Client: A tryptophan in a loop stands out at the site on this target, a BadM/Rrf2 family transcriptional regulator from Hyphomicrobiales.

The target sequence is: MAMKICLYLDAHRDRLVERQELGYALDNTLTELSLVLADLSKVNVVDSRRGRYGGTRLVRKLEDIGVAELIALGESEGWRFTECDRRADCNCLMAGDCTLNAMFRQFQAGFMEMAERWTLADLNNAHVIENAGRKAKEWAERRG

The starting minibinder, 83 residues long, is: SRAKREVREPLSQVRALERQLEREKSPEMRRMLSKYISMGALAAFAKAADHIPKEQAQNVLIASSLEEFGRRAYALAEAFLAS

The predicted pose of the binder on its target:
């Protein structure tokens, strides 16, 4: 979600984008969206304005936003297999098989190494920009 | 090639985990094995990423869940090995 939000906001840098428009364009609930936007604001990726004509704007360039940075921010539940790693007294189902824990750590490290080399600029392309423009036009027509 | 060998190693580990999943009856352990399988597929994809068209790699990274990341990553890593 976080990466998609940033890509959409980049396509519309010239204006604040309402949460309702983002919810439509990304097919996500406003509740989930608000949580992610709060996290993005805390790390100075977006700026949100309150009020009737408020909205959100991207404040960092796509090339300055790391893929690994957003994965760590937005995928915490799916990424967190750290109970055994943090605790000497781990009693999880994996406690008797440290080989699987080591394998998971190796997998995670390999993926994050690649993710650290990529930025959101690497995920952007003409199709993303065209889709963002189409969604904005659809939203305006639905509200008009 | 070196890149293909580096991709093949984590995929072989994933396949071993899939065989273990087939034998596992505990719902909780099955969920844990699935997460490990997904992460292993992502590790294989990561080794292939510099050799795959960026648009294809992009589709992996925009998935909505770890499980979806894993499915897309596995398919792409296997396609890379077959090429």
């Amino acid at each position: 979600m976080a990466m998609k939000i940033c890509l959409y906001l980049d396509a519309h840098r010239d204006r604040l984008v309402e949460r309702q428009e983002l919810g439509y364009a990304l097919d996500n609930t406003l509740t989930e969206l608000s949580l992610v936007l709060a996290d993005l604001s805390k790390v100075n990726v977006v700026d949100s304005r309150r009020g009737r004509y408020g909205g959100t704007r991207l404040v960092r360039k796509l090339e300055d936003i790391g893929v690994a940075e957003l994965i760590a921010l937005g995928e915490s539940e799916g990424w967190r297999f750290t109970e055994c790693d943090r605790r000497a007294d781990c009693n999880c189902l994996m406690a008797g098989d440290c080989t699987l824990n080591a394998m998971f750590r190796q997998f995670q490290a390999g993926f994050m190494e690649m993710a650290e080399r990529w930025t959101l600029a690497d995920l952007n392309n003409a199709h993303v920009i065209e889709n963002a423009g189409r969604k904005a036009k659809e939203w305006a027509e639905r509200r008009g | 090639s070196r890149a293909k060998r580096e991709v093949r190693e984590p995929l072989s580990q994933v396949r071993a985990l899939e065989r273990q999943l087939e034998r596992e009856k505990s719902p909780e352990m099955r969920r844990m094995l699935s997460k490990y399988i997904s992460m292993g597929a992502l590790a294989a994809f990561a080794k292939a990423a510099d050799h795959i068209p960026k648009e294809q790699a992009q589709n992996v990274l925009i998935a909505s869940s770890l499980e979806e990341f894993g499915r897309r990553a596995y398919a792409l890593a296997e396609a890379f090995l077959a090429s």

Consultant: The structures are computed, and every effect on binding is an estimate that no experiment has tested.

Client: The start has no reliable pose, so I have no contacts for binder A57 in helix 3. Is A57V bad news for predicted binding?

Consultant: No, it's very good news. V57 rests against target W118, and its branched, nonpolar side chain probably gives the binder a foothold on that broad ring. This variant becomes the best design so far, on which further swaps build.

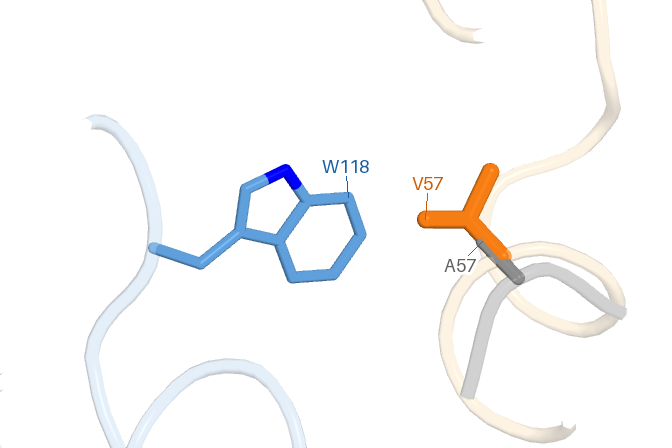
A57V is shown beside target W118, with the old side chain gray, the new one orange and target residues blue. The close-ups each come from a single predicted structure, whose polar contacts are dashed; the text goes by what most predictions agree on, which may be fewer bonds.

Client: Binder F69 in helix 4 lies against target I71. With F69R, would the modelled complex be more or less stable?

Consultant: Far more stable. R69 keeps target I71, reaches F111 and forms a salt bridge with E75. Arginine seems to suit this mixed patch, laying its stem on nonpolar residues while its charged tip meets the acid. The swap is carried forward.

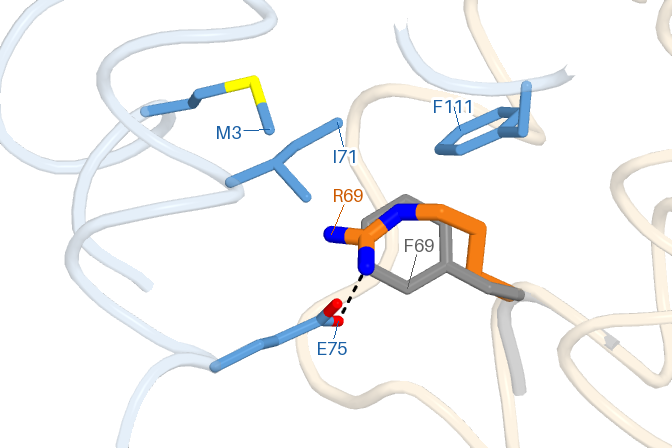
F69R is shown with target M3, I71, E75 and F111.

Client: Assume R69N replaces that arginine at target I71, E75 and F111. Is binding predicted to drop?

Consultant: Yes, it's predicted to drop steeply. N69 makes no lasting contact, presumably being too short and lacking the charge. A new salt bridge from binder K54 to target D122 does not compensate, so R69 stays.

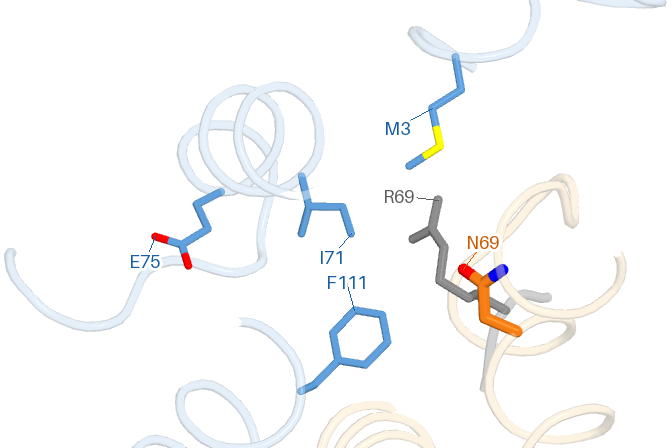
R69N is shown with target M3, I71, E75 and F111.

Client: Binder L17 in helix 1 touches target M103, and binder F45 in helix 2 touches target M114. What happens to affinity with L17Q/F45V?

Consultant: Predicted affinity holds steady. Q17 shifts to target L100, while V45 has no consistent partner. New contacts elsewhere, including binder P10 and Y36 on target F107, may offset the losses. Neither swap is kept.

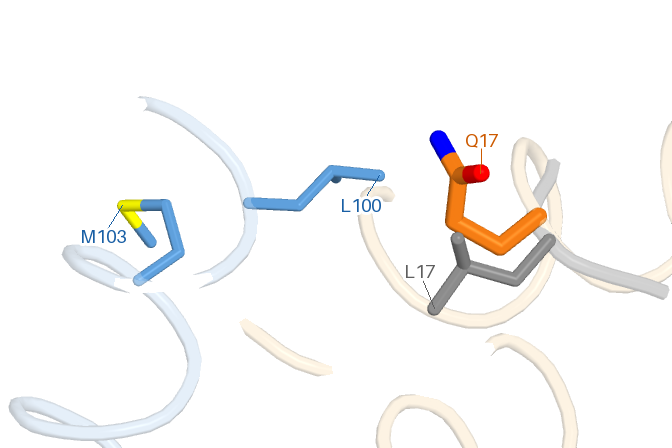
L17Q is shown with target L100 and M103.

Client: Binder Q13 in helix 1 meets target M103 and F107, while binder L61 in helix 3 sits among target V67, F111 and W118. Would binding be better or worse after Q13M/L61F?

Consultant: Worse, the predictions say. M13 retains only target M103. F61 reaches more residues, including target I71, but binder R69 loses its packing on target I71 and F111. The ring may crowd the arginine, though either swap could be responsible. Both are dropped.

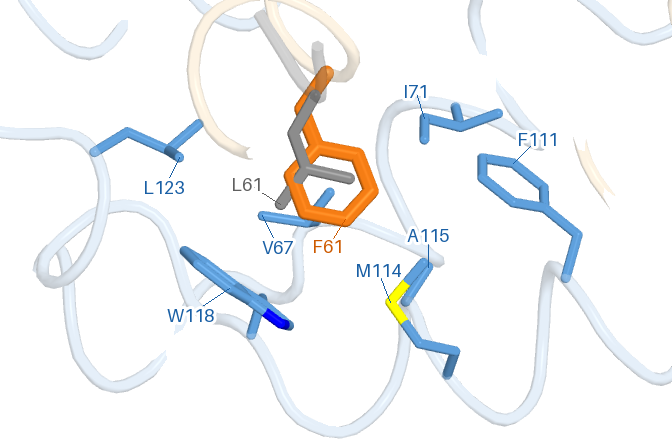
L61F is shown among target V67, I71, F111, M114 and W118.

Client: Binder I62 in helix 3 leans on target K4. In the model, does I62E tighten or loosen the complex?

Consultant: It loosens it. E62 only grazes target M3 and forms no salt bridge with K4. It apparently gives up nonpolar contact without gaining a charged partner, so I62 stays.

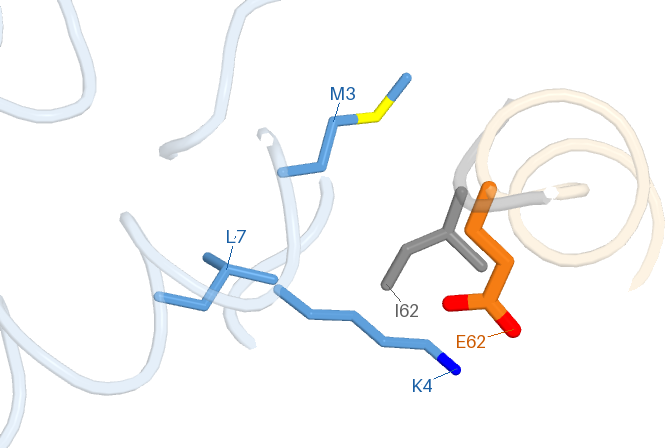
I62E is shown with target M3, K4 and L7.

Client: Binder A43 in helix 2 touches target F107. Is A43I bad news for binding?

Consultant: No, the prediction is neither good nor bad. I43 adds target M103 and Q106, but binder Q13, Y36 and M39 each lose some packing. The gains and losses plausibly cancel, and A43 remains.

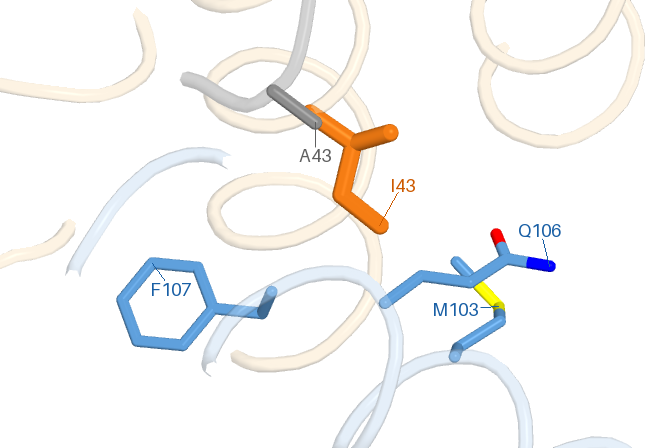
A43I is shown with target M103, Q106 and F107.

Client: In helix 2, binder G40 just brushes target F107, and binder F45 rests on target M114. Would G40F/F45I make the complex more or less stable?

Consultant: Much less stable in the model. F40 presses against target L100, M103 and F107, while I45 has no settled contact. Binder Q13 loses target F107, and binder R69 loses target F111. Added bulk may disturb the fit, but this variant cannot separate the swaps. Neither goes forward.

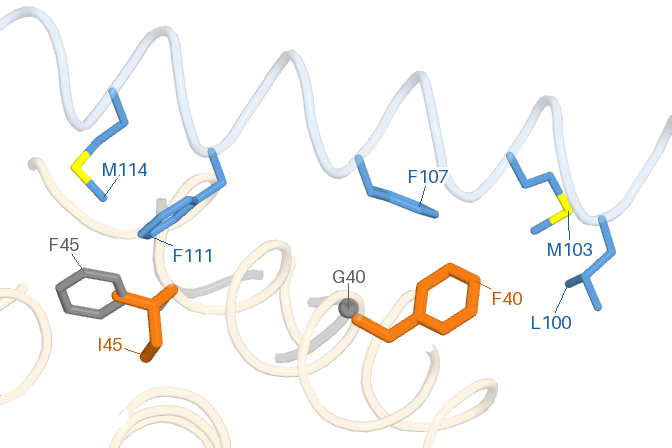
G40F/F45I is shown with target L100, M103, F107, F111 and M114.

Client: Binder K35 in helix 2 scarcely reaches target G78. Assuming K35R goes in, is binding predicted to drop?

Consultant: No, it's predicted to stay level. R35 only skims target G78, F81 and F104, so exchanging one positive side chain for another probably changes little. K35 stays.

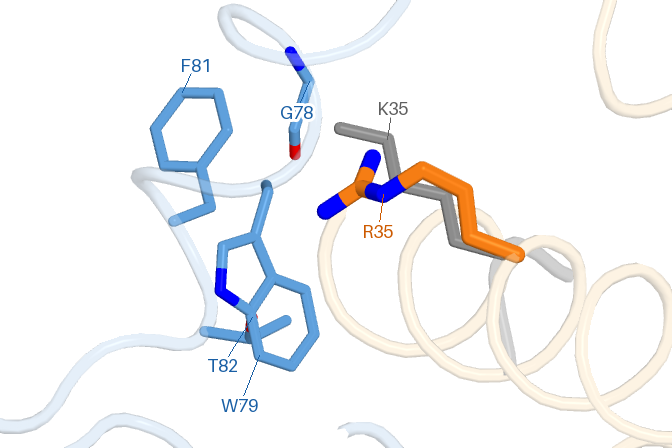
K35R is shown with target G78, W79, F81 and T82.

Client: Binder L66 in helix 4 makes a backbone hydrogen bond to target E75. What does L66F do to affinity?

Consultant: Computed affinity is about the same. F66 lies against target G78 and W79, and binder A46 picks up target F111. The contacts don't explain why this brings no benefit. L66 is retained.

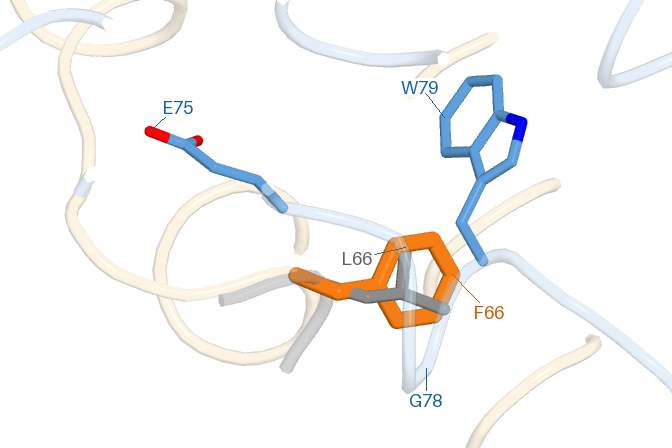
L66F is shown with target E75, G78 and W79.

Client: Binder Q58 in helix 3 touches target L123 and hydrogen-bonds to its backbone and to target N125. Binder S64, in a loop, lightly brushes target M1 and K4. Would binding be better or worse after Q58A/S64D?

Consultant: Better, by prediction. A58 only grazes target W118 and L123, but D64 hydrogen-bonds to the backbone of target M1 and forms a salt bridge with K4. That pairing may outweigh the lost hydrogen bonds, although neither swap is tested alone. Both join A57V/F69R in the best design so far.

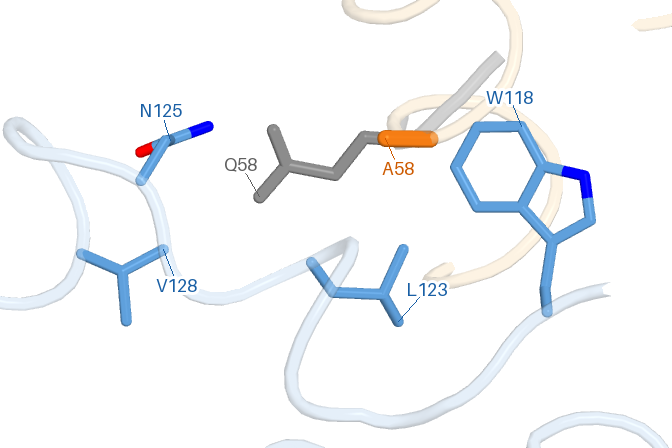
Q58A is shown with target W118, L123, N125 and V128.

Client: Binder L42 in helix 2 sits against target F111. Does L42M tighten or loosen the modelled complex?

Consultant: Neither. M42 meets the same ring, as binder F45 now does too. One medium-sized nonpolar side chain seems to serve as well as the other, and L42 stays.

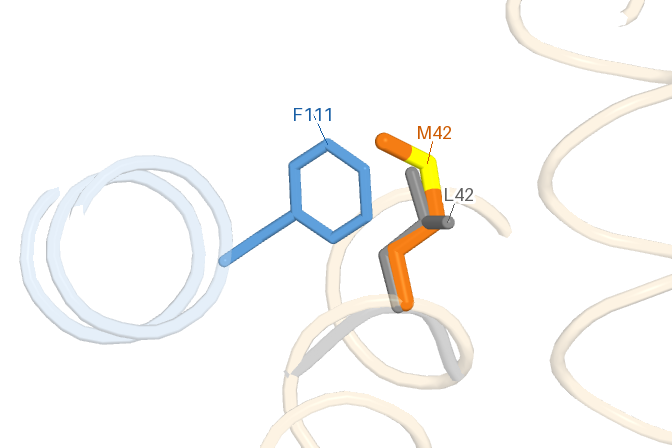
L42M is shown beside target F111.

Client: Binder G40 has only that faint contact with target F107. Is G40Y bad news for predicted binding?

Consultant: Yes, very bad news. Y40 contacts target M103, F104 and F107, but binder Q13 and L17 lose their hold on that patch. With this swap isolated, the likely reading is that a large ring intrudes where glycine lets the helices approach closely. G40 stays.

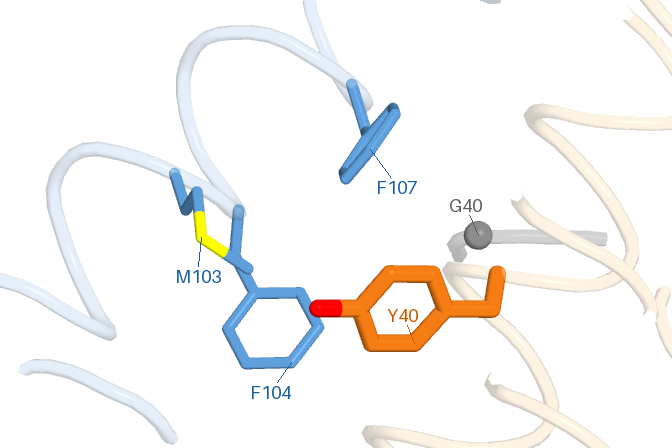
G40Y is shown with target M103, F104 and F107.

Client: Binder Y36 in helix 2 nestles among target F81, L100 and F104 and hydrogen-bonds to N101. With Y36F, would the complex be more or less stable?

Consultant: About equally stable, as modelled. F36 loses the hydrogen bond, keeps the packing and adds target M103, suggesting that the ring matters more than the hydroxyl. The swap is not adopted.

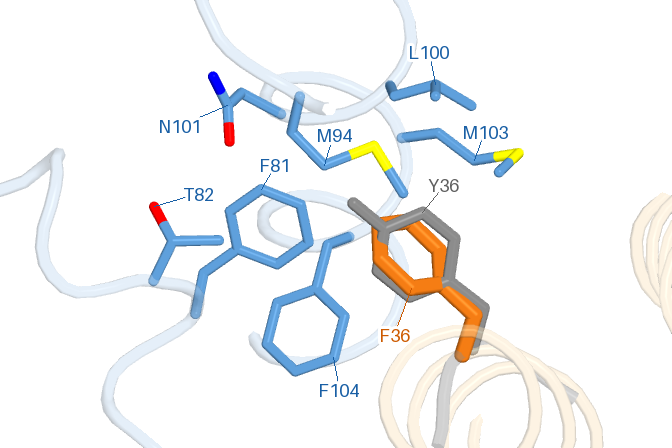
Y36F is shown among target F81, L100, N101, M103 and F104.

Client: Binder K35 now rests on target F81, with binder G40 still grazing target F107. Suppose K35Q/G40N is introduced. Is binding predicted to drop?

Consultant: Yes, a drop is predicted. Q35 keeps target F81 and N40 meets target M103, while binder Q13, Y36 and M39 each lose some packing. Crowding at position 40 would fit the earlier variants, though K35Q may contribute. Both are set aside.

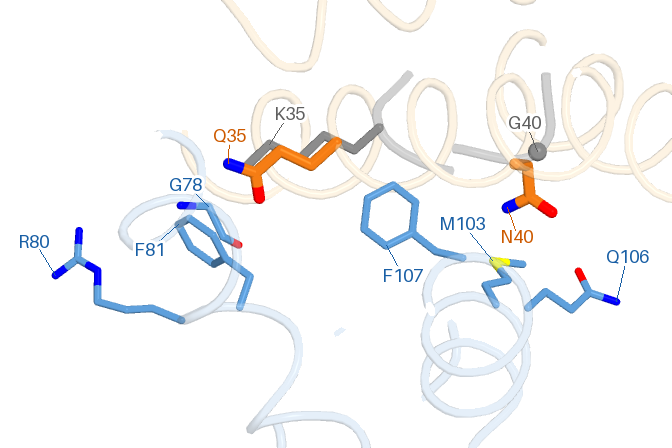
K35Q/G40N is shown with target G78, F81, M103 and F107.

Client: Binder L61 is tucked against target V67, F111 and W118. What happens to affinity with L61I?

Consultant: Predicted affinity falls. I61 gains target M3, M114 and L123 but loses F111, and binder R69 slips off target I71. As in the F61 variant, wider contact comes with a disturbed neighbour, so leucine's shape probably matters. L61 stays.

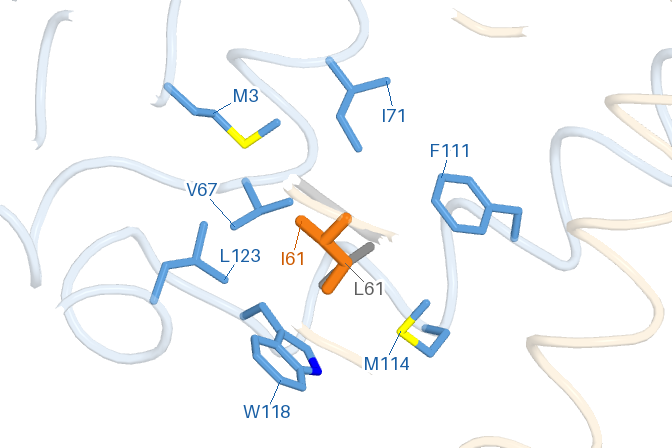
L61I is shown among target M3, V67, F111, M114, W118 and L123.

Client: Binder D50 in helix 2 forms a salt bridge with target R117, and binder R69 holds target I71, E75 and F111. Would binding be better or worse after D50Y/R69S?

Consultant: It's expected to be far worse. Y50 lies along target R117 and hydrogen-bonds to it, but S69 has no stable contact, and binder L66 loses its backbone bond to target E75. Given R69N, losing the arginine is the likelier cause, though D50Y is not isolated. Neither is kept.

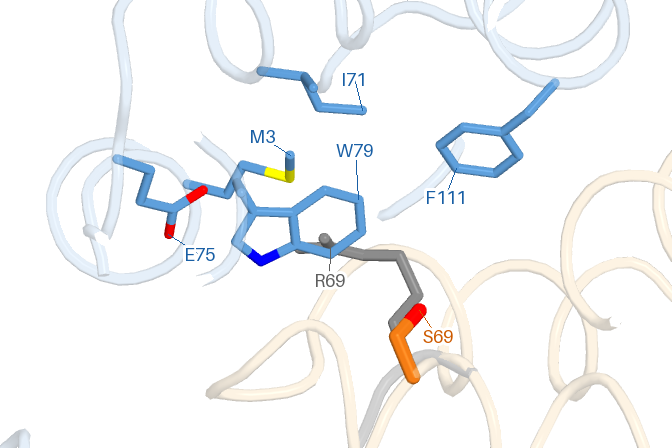
R69S is shown with target I71, E75, W79 and F111.

Client: With binder D50 paired to target R117, does D50P tighten or loosen the modelled complex?

Consultant: Neither, it's essentially unchanged. P50 has no regular target partner, so the salt bridge seems to add little, perhaps because water competes for those charges. D50 remains.

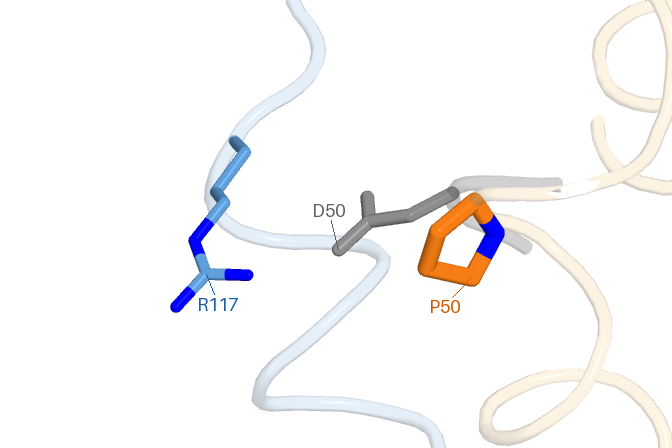
D50P is shown beside target R117.

Client: Which design comes out best overall?

Consultant: The one carrying A57V/Q58A/S64D/F69R. It is predicted to bind far better than the start, with a confidently modelled interface.

Its sequence is: SRAKREVREPLSQVRALERQLEREKSPEMRRMLSKYISMGALAAFAKAADHIPKEQVANVLIADSLEERGRRAYALAEAFLAS

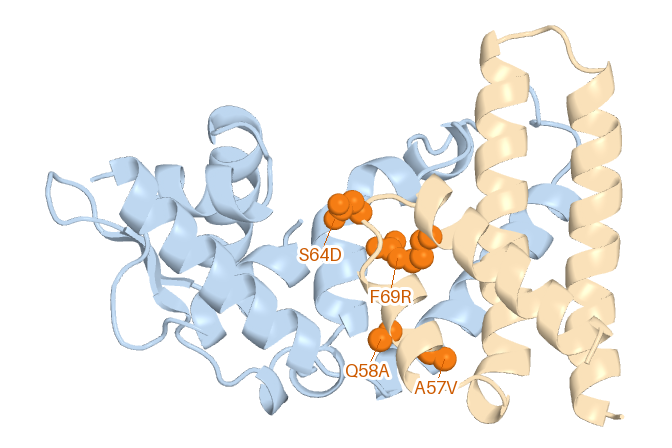
The whole final complex is shown with the target pale blue, the binder pale orange and the side chains of A57V/Q58A/S64D/F69R as orange spheres.

Client: What does this target want from a binder?

Consultant: The predictions favor a closely fitted nonpolar core with well-placed charges. Binder helix 2 covers target F104, F107, F111 and M114, using an aromatic ring at position 36 and nonpolar residues such as M39, L42, A43 and A46. Helix 3 does best with valine at 57 against target W118, leucine at 61 and nonpolar isoleucine at 62.

Among charges, the strongest case is for arginine at binder 69, which combines packing with a salt bridge to target E75. Aspartate at binder 64, facing target K4, is favored together with alanine at binder 58.

The predictions argue against replacing binder G40 with larger residues, shortening R69, reshaping L61 or putting an acid at 62. Binder positions 35, 42, 43, 50 and 66 tolerate the single swaps tried without gaining from them. Extra contacts alone do not improve predicted binding here, so a new side chain should also leave its neighbours' fit intact.